The binder covered a largely basic surface of SixA, a putative phosphohistidine phosphatase from Chlorobiaceae: a pocket of arginines and histidines, its surrounding loops, and a flanking tryptophan and tyrosine.

Target sequence: MKTLYLVRHAKSSWENALQSDFDRPLNERGLKSAPLMAELLKGKNVTPDMIVSSPANRAITTAGIFAGILGYPVEKIMQNMEIYTGRNSALLQIVQTLPDNCSSAVLFGHNPVMTDFSNFMTGEHLDNMVTCGVVRIDMDNCSWKDACERSGKLVWYEYPKKHE

Starting minibinder, 89 residues: EEIYLAGLPVEEILEIVNEHELEELEDVLDEYGIDSELKEEDDDNAVLYASDDPELNEDGKLVATMVILRFNNEDGEWKVKVEEEEEVV

Modelled complex:
Amino acid sequence: MKTLYLVRHAKSSWENALQSDFDRPLNERGLKSAPLMAELLKGKNVTPDMIVSSPANRAITTAGIFAGILGYPVEKIMQNMEIYTGRNSALLQIVQTLPDNCSSAVLFGHNPVMTDFSNFMTGEHLDNMVTCGVVRIDMDNCSWKDACERSGKLVWYEYPKKHE
Amino acid sequence: EEIYLAGLPVEEILEIVNEHELEELEDVLDEYGIDSELKEEDDDNAVLYASDDPELNEDGKLVATMVILRFNNEDGEWKVKVEEEEEVV
């Protein structure tokens, strides 16, 4: 069984109007909700074998907070620009190329693609993943390369507002 | 010309905003895929920054939309108007 977690980055800041979108940081709410959601995953005994993130500041910062709390080495977080710029096919290719000695992976990214990819993988109809929302998808496949449309089951969707 | 944020025309965003209290807006807009931050300027004035995430357009350029909404308290009621709309990278 392979387990895929999809995470939308935590809330970001508009305090510095001169920053590019790529460099826009988390805001104070985002800095509170990211540890809260990471502790939720720790309480569920989530131990990711691999973390892949968009390199945009808000996404990689969220991933770093999760990694620290989950005991994942921050320097091992893989960054992939296609999570920032891509669509379902790019995310599917990332999943299909995950090493088979990894049983679980976490992807940190952006909407609408995180919501769209969750629905693509599961056949569900989530309206939208909120910031710092986390989706767990289980796949009964023996290999990541077999990931395809509707190959996963939506196990749960958790988000900060449910756990304040 | 009509501007869209996370697939919604700005007019629909104004309708959504008018249905909720100021302190709810960041969470409500998040449910529509719109990241936002409310800044209270004083007791009678607030500003909401709202954006979607960047996507590639038809020309292969990475584009996001930002909308700035201004709130003024008039006669005990909050009124909203669009202060700025733009495409950003």
């Amino acid at each position: 069984m392979k387990t895929l977690y999809l995470v939308r980055h935590a809330k970001s800041s508009w305090e510095n109007a001169l920053q590019s979108d790529f460099d826009r940081p988390l805001n104070e709410r985002g800095l509170k909700s990211a540890p809260l959601m990471a502790e939720l995953l720790k309480g569920k005994n989530v131990t990711p074998d691999m973390i892949v993130s968009s390199p945009a500041n808000r996404a990689i910062t969220t991933a770093g907070i999760f990694a620290g709390i989950l005991g994942y080495p921050v320097e091992k977080i893989m960054q992939n620009m296609e999570i920032y710029t891509g669509r379902n096919s790019a995310l599917l290719q990332i999943v299909q190329t995950l090493p088979d000695n990894c049983s679980s992976a976490v992807l940190f990214g952006h909407n609408p693609v995180m919501t769209d990819f969750s629905n693509f993988m599961t056949g569900e109809h989530l309206d939208n993943m909120v910031t710092c929302g986390v989706v767990r998808i289980d796949m009964d496949n023996c290999s990541w390369k077999d990931a395809c449309e509707r190959s996963g089951k939506l196990v749960w969707y958790e988000y900060p507002k449910k756990h304040e | 010309e009509e501007i869209y944020l996370a697939g919604l025309p700005v007019e629909e965003i104004l309708e959504i905003v008018n249905e909720h209290e100021l302190e709810e807006l960041e969470d409500v807009l998040d449910e529509y895929g719109i990241d936002s931050e409310l800044k209270e300027e004083d007791d009678d004035n607030a500003v909401l920054y709202a954006s979607d995430d960047p996507e590639l357009n038809e020309d292969g350029k990475l584009v996001a939309t930002m909308v700035i909404l201004r709130f003024n308290n008039e006669d005990g009621e909050w009124k909203v108007k669009v202060e700025e709309e733009e495409e950003v990278v």

All effects on binding described here were predicted from computed structures, and nothing was measured at the bench. Each variant was built on the incumbent, the best design so far. Mutated residues are always the binder's, and the partners they touch are the target's.

## Variant 1: Y32Q, S36G

Y32 in helix 2 had grazed target N128, and S36 in strand 1 had grazed K11. The variant ranked lower than the starting design. It could not be placed confidently, and such marginal contacts did not explain why.

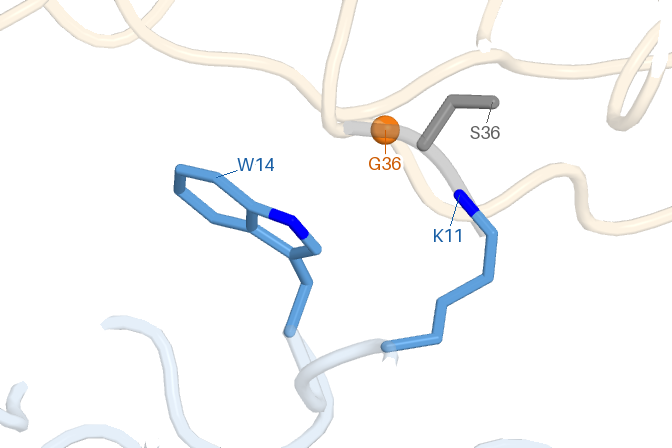
S36G near target K11 and W14, with the old side chain gray, the new orange and target residues blue. Here and below, any dashes link polar atoms that lie close in one sampled model; the description keeps to bonds found in a majority of the models.

## Variant 2: Y32A, E37K, L62Q

Besides Y32, this changed E37 in strand 1, which hydrogen-bonded to target N27 and the W14 backbone, and L62 in strand 4, which lay against Y84 and T85. It scored far below the incumbent, with no reliable binding mode. Lysine cannot accept hydrogen bonds as glutamate does, one possible cause.

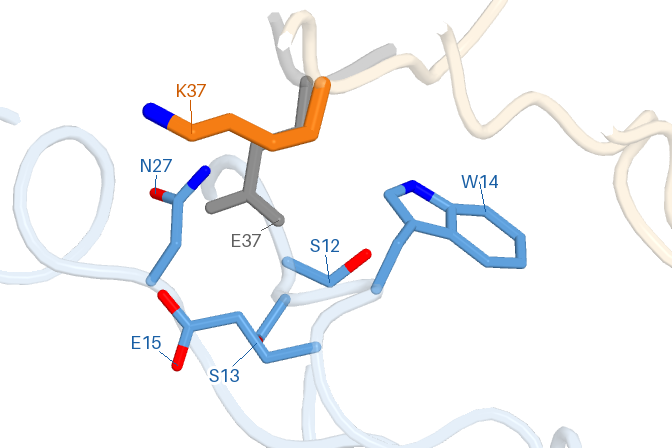
E37K beside target S12 to E15 and N27.

## Variant 3: E31V, L56F

E31 in helix 2 had brushed target N128 and V130, while L56 in strand 3 just reached T85. The pair ranked higher and became the incumbent. V31 remained peripheral, but F56 settled against Y84 and T85, suggesting that the larger ring covered surface leucine had missed.

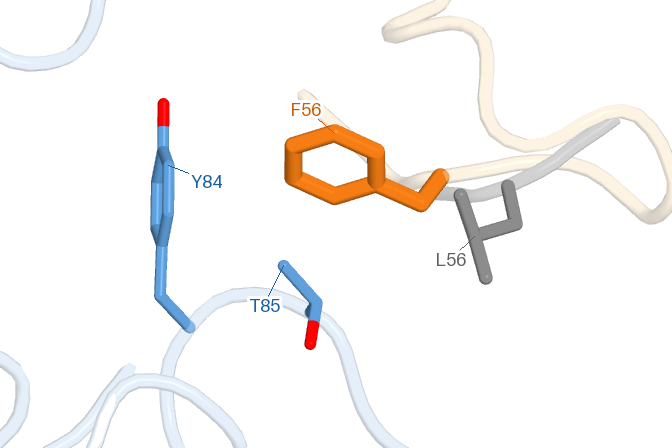
L56F with target Y84 and T85.

## Variant 4: E37R, F56L

E37 had held target N27 and the W14 backbone, and F56 had covered Y84 and T85. This variant ranked far lower, and its placement was uncertain. Charge reversal at 37 was again a suspect, though the ring was lost too.

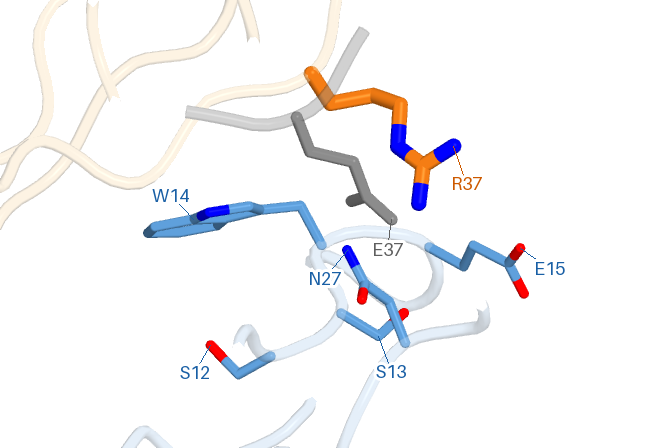
E37R near target S13, W14 and N27.

## Variant 5: D35N, E37D, S51V, E55D

In strand 1, D35 had paired with target K11, and E37 had bonded to N27 and W14. S51 in strand 2 touched W14, and E55 in strand 3 skimmed P112. The result scored about level with the incumbent, which stayed. D37 preserved the hydrogen bonds and V51 the W14 contact, while N35 bonded to R8 and D55 paired with R87, apparently an even exchange.

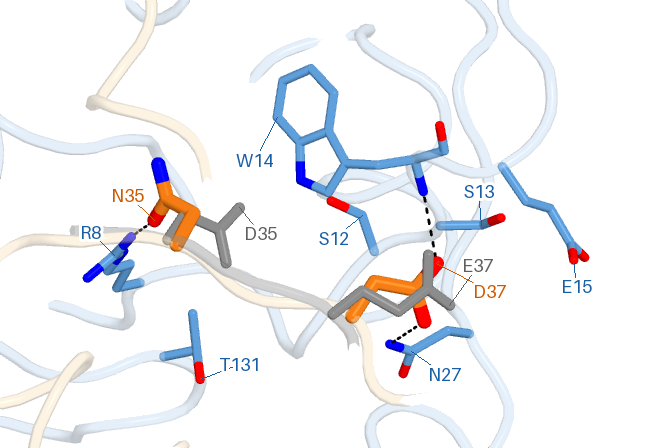
E37D and D35N with target R8, W14 and N27.

## Variant 6: D27Q, D53S, F56H

D27 in helix 2 had formed salt bridges with target R29 and K161, loop residue D53 had paired with R8, and F56 had rested on Y84 and T85. The variant fell far below the incumbent and lacked a dependable pose. Removing two acids facing basic residues plausibly hurt, as might the more polar ring.

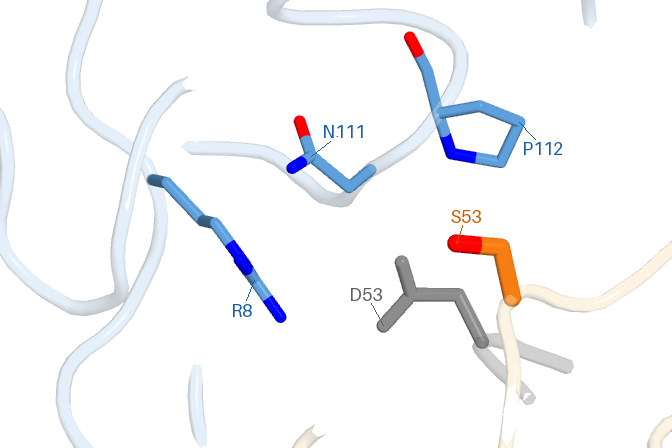
D53S overlaid on the earlier design's pose, near target R8, N111 and P112.

## Variant 7: D30N, I34L, E55M

D30 in helix 2 had contacted target N128 and V130, loop residue I34 had no lasting partner, and E55 scarcely reached P112. These mutations scored above the incumbent and were kept. N30 hydrogen-bonded to T131, M55 leaned on P112, and L34 grazed R8. Either the amide's bonds or the nonpolar contact with proline could have helped.

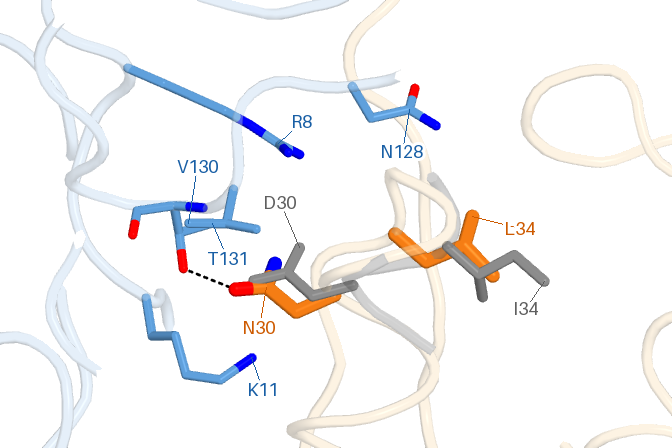
D30N and I34L with target R8, V130 and T131.

## Variant 8: D27Q, N30W, G33T

D27 had bridged target R29 and K161, N30 had bonded to T131, and the backbone of loop residue G33 had bonded to R8. The design ranked far lower, with no trustworthy placement. Added bulk at 30 and 33 may have crowded the interface, compounding the lost charge.

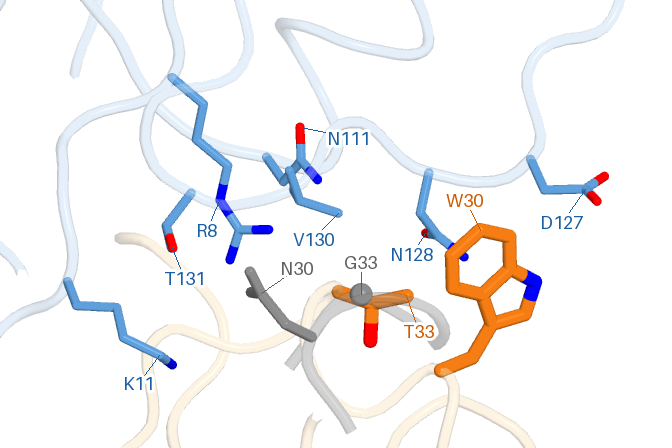
N30W and G33T superimposed on the earlier design's pose, near target R8, V130 and T131.

## Variant 9: N45T, P54V, M66T

N45 in strand 2 had no stable contact, loop residue P54 lay against target D21 and Y84, and M66 in strand 4 met W14. Ranking higher, this variant took over. V54 retained Y84, T66 retained W14, and T45 stayed unengaged, so the contacts left the gain unexplained.

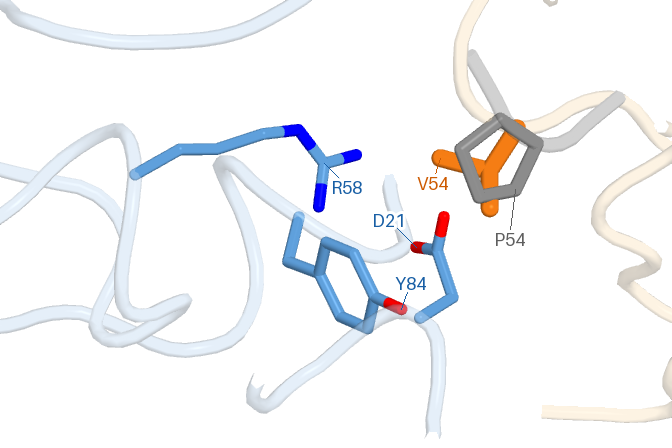
P54V with target D21, R58 and Y84.

## Variant 10: N30D, T45H, D53E

N30 had bonded to target T131, T45 was free, and D53 sat in the pocket among R8, H9, R58 and H110. The combination scored below the incumbent. E53 kept the pocket's salt bridges and H45 found no partner, while D30 turned toward K11 and R29. Losing the T131 bonds or accommodating a longer acid may have been the cost.

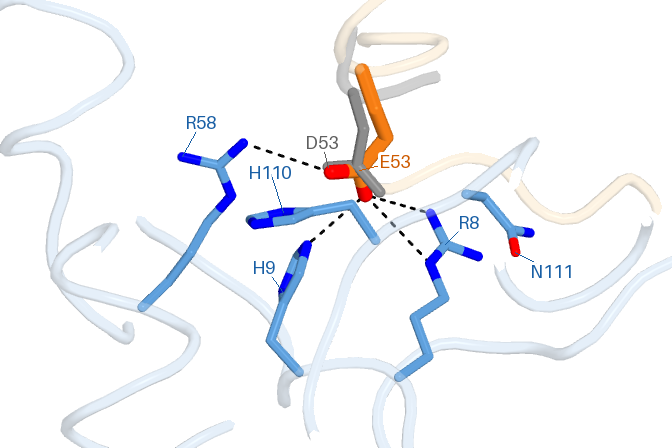
D53E among target R8, H9, R58, H110 and N111.

## Variant 11: G33R, D35L, V54S

G33 had bonded to target R8, D35 had engaged S12 and R24, and V54 had touched Y84. The variant ranked far lower, and no convincing complex emerged. Leucine could not replace the aspartate's polar bonds, and arginine probably suited the basic surroundings poorly.

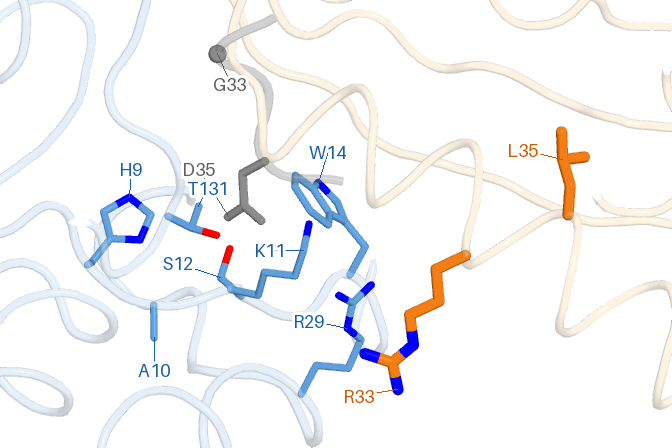
D35L and G33R laid onto the earlier design's pose, near target K11, S12, W14 and R29.

## Variant 12: Y32H, E37M, V54L, T66V

The Y32 backbone had bonded to target N128, and E37 to N27 and W14; V54 touched Y84, and T66 touched W14. This set scored below the incumbent. L54 and V66 kept those partners, but H32 only brushed N128, and M37 lay along S13 to E15 without hydrogen bonds. Packing seemingly did not compensate for the missing bonds.

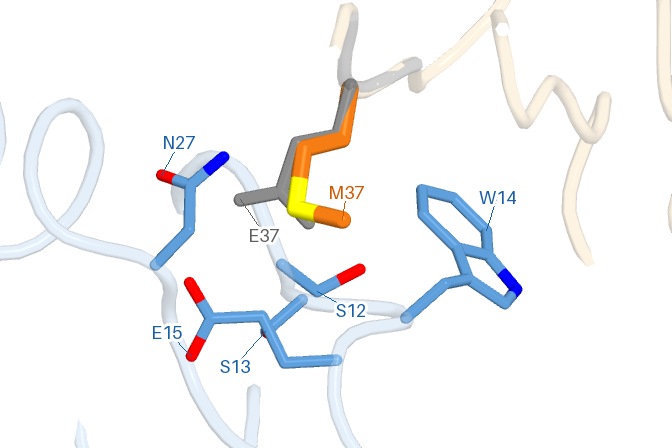
E37M beside target S13, W14, E15 and N27.

## Variant 13: E2D, M55T, L62P, E85H

Binder E2, in a loop, and E85, in strand 5, had no steady partners; M55 rested on target P112, and L62 on target T85. The variant ranked higher, and all four mutations were carried forward. T55 and P62 kept the same partners, while binder F56 gained contacts with T85 and G86. The ring may have been seated better, though no single mutation could be credited.

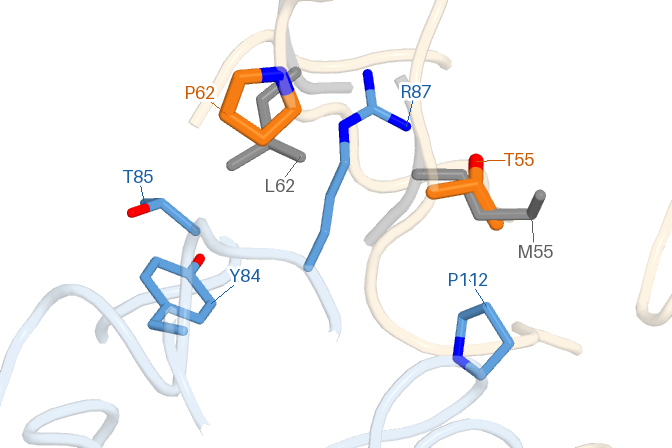
L62P and M55T with target Y84, T85, R87 and P112.

## Variant 14: N30M, S51K, G60W, P62L

N30 had bonded to target T131, S51 touched W14, G60 in strand 4 skimmed R87, and P62 met T85. The result scored far below the incumbent. M30 lost the hydrogen bond, W60 found no partner, and L62 retained T85. K51 paired with D21 but approached R24 and R58, and that repulsion may explain why binder D53 lost H9 and H110.

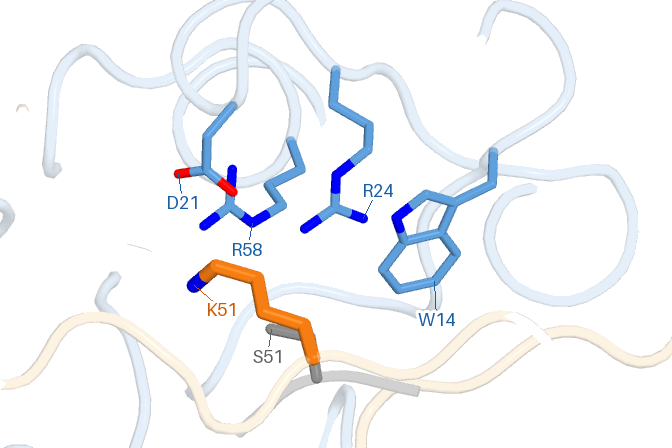
S51K among target W14, D21, R24 and R58.

## Variant 15: Y49K, D53Q, F56L

Y49 in strand 2 had lain against target W14, D53 had engaged R8 and H9, and F56 had covered T85 to R87. This design ranked far lower. K49 still touched W14, but Q53 shifted toward Y84 and V113 without a salt bridge, and L56 lost steady contact. Both the pocket charge and the ring probably mattered.

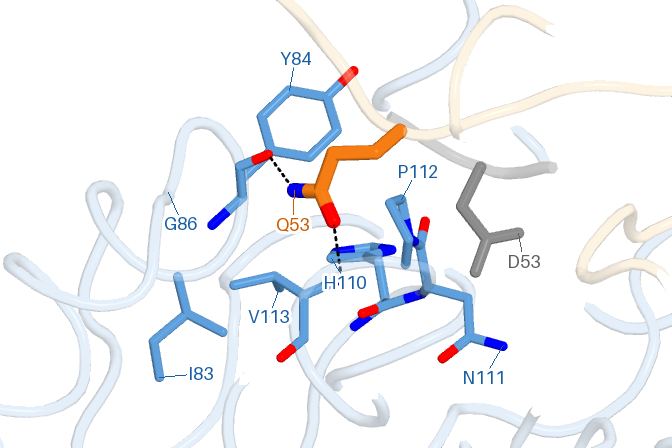
D53Q with target Y84, H110, N111 and V113.

## Variant 16: E26K, L34E, V89A

E26 in helix 2 had paired with target K11 and R29, L34 grazed R8, and terminal V89 touched Y84. The variant scored far below the incumbent. A89 retained Y84 and the E34 backbone bonded to K11, but K26 disengaged and binder D27 lost its salt bridges. Charge reversal likely pushed this part of the helix away.

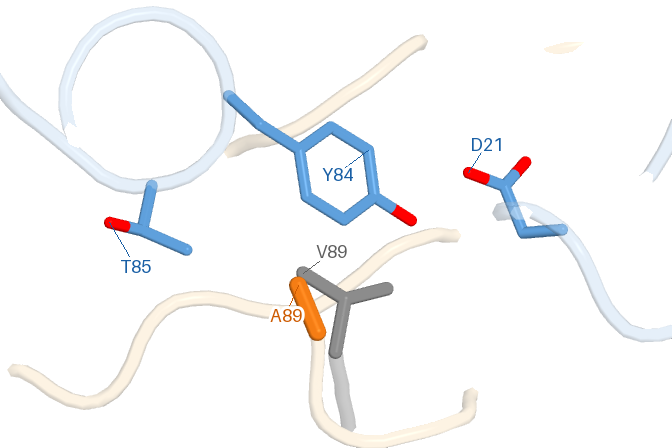
V89A near target D21, Y84 and T85.

## Variant 17: K39E, V54T, P62Y

K39 in strand 1 had brushed target W14 and E15, V54 had touched Y84 and shared a backbone hydrogen bond with N111, and P62 met T85. The design ranked lower. E39 had no partner and Y62 retained T85, while T54 lost both interactions, perhaps loosening the loop at the pocket.

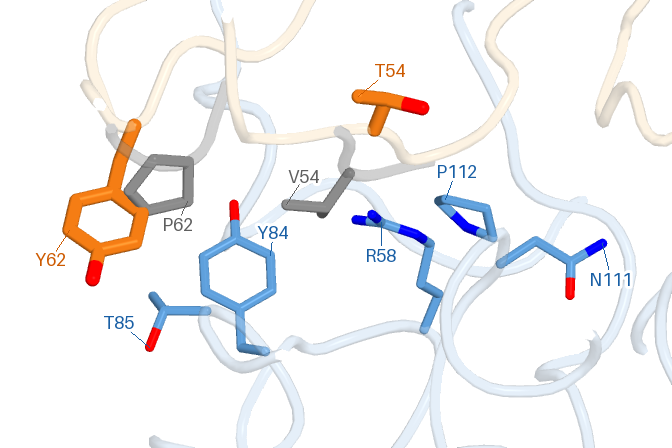
V54T and P62Y with target Y84, T85, N111 and P112.

## The resulting design

Variant 13 was the best overall, ranking far higher than the start with a confidently predicted interface. It carried E2D, D30N, E31V, I34L, N45T, P54V, E55T, L56F, L62P, M66T and E85H.

Final sequence: EDIYLAGLPVEEILEIVNEHELEELEDVLNVYGLDSELKEEDDDTAVLYASDDVTFNEDGKPVATTVILRFNNEDGEWKVKVEEHEEVV

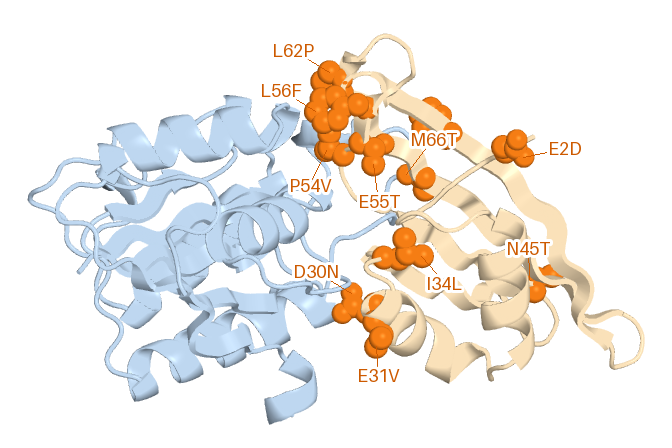
The final complex, with the target pale blue, the binder pale orange and side chains that differ from the start as orange spheres.

## What the predictions favored

Because mutations always came in groups, these preferences are inferences. The predictions favored acids at binder positions 26 and 27, facing target K11, R29 and K161, and aspartate at 53 in the basic pocket. They favored hydrogen-bonding side chains along the target's loops: asparagine at 30 for T131, aspartate or possibly asparagine at 35, and an acid at 37 for N27 and the W14 backbone. Binder V54 and F56 suited the target's Y84 to R87 stretch, while positions 49, 51 and 66 covered target W14 with varied side chains.

Designs ranked lower when they introduced positive charge at binder positions 26, 33, 37 or 51, added bulk at 30 or 33, made 35 or 37 nonpolar, neutralized 27 or 53, or gave up the phenylalanine at 56.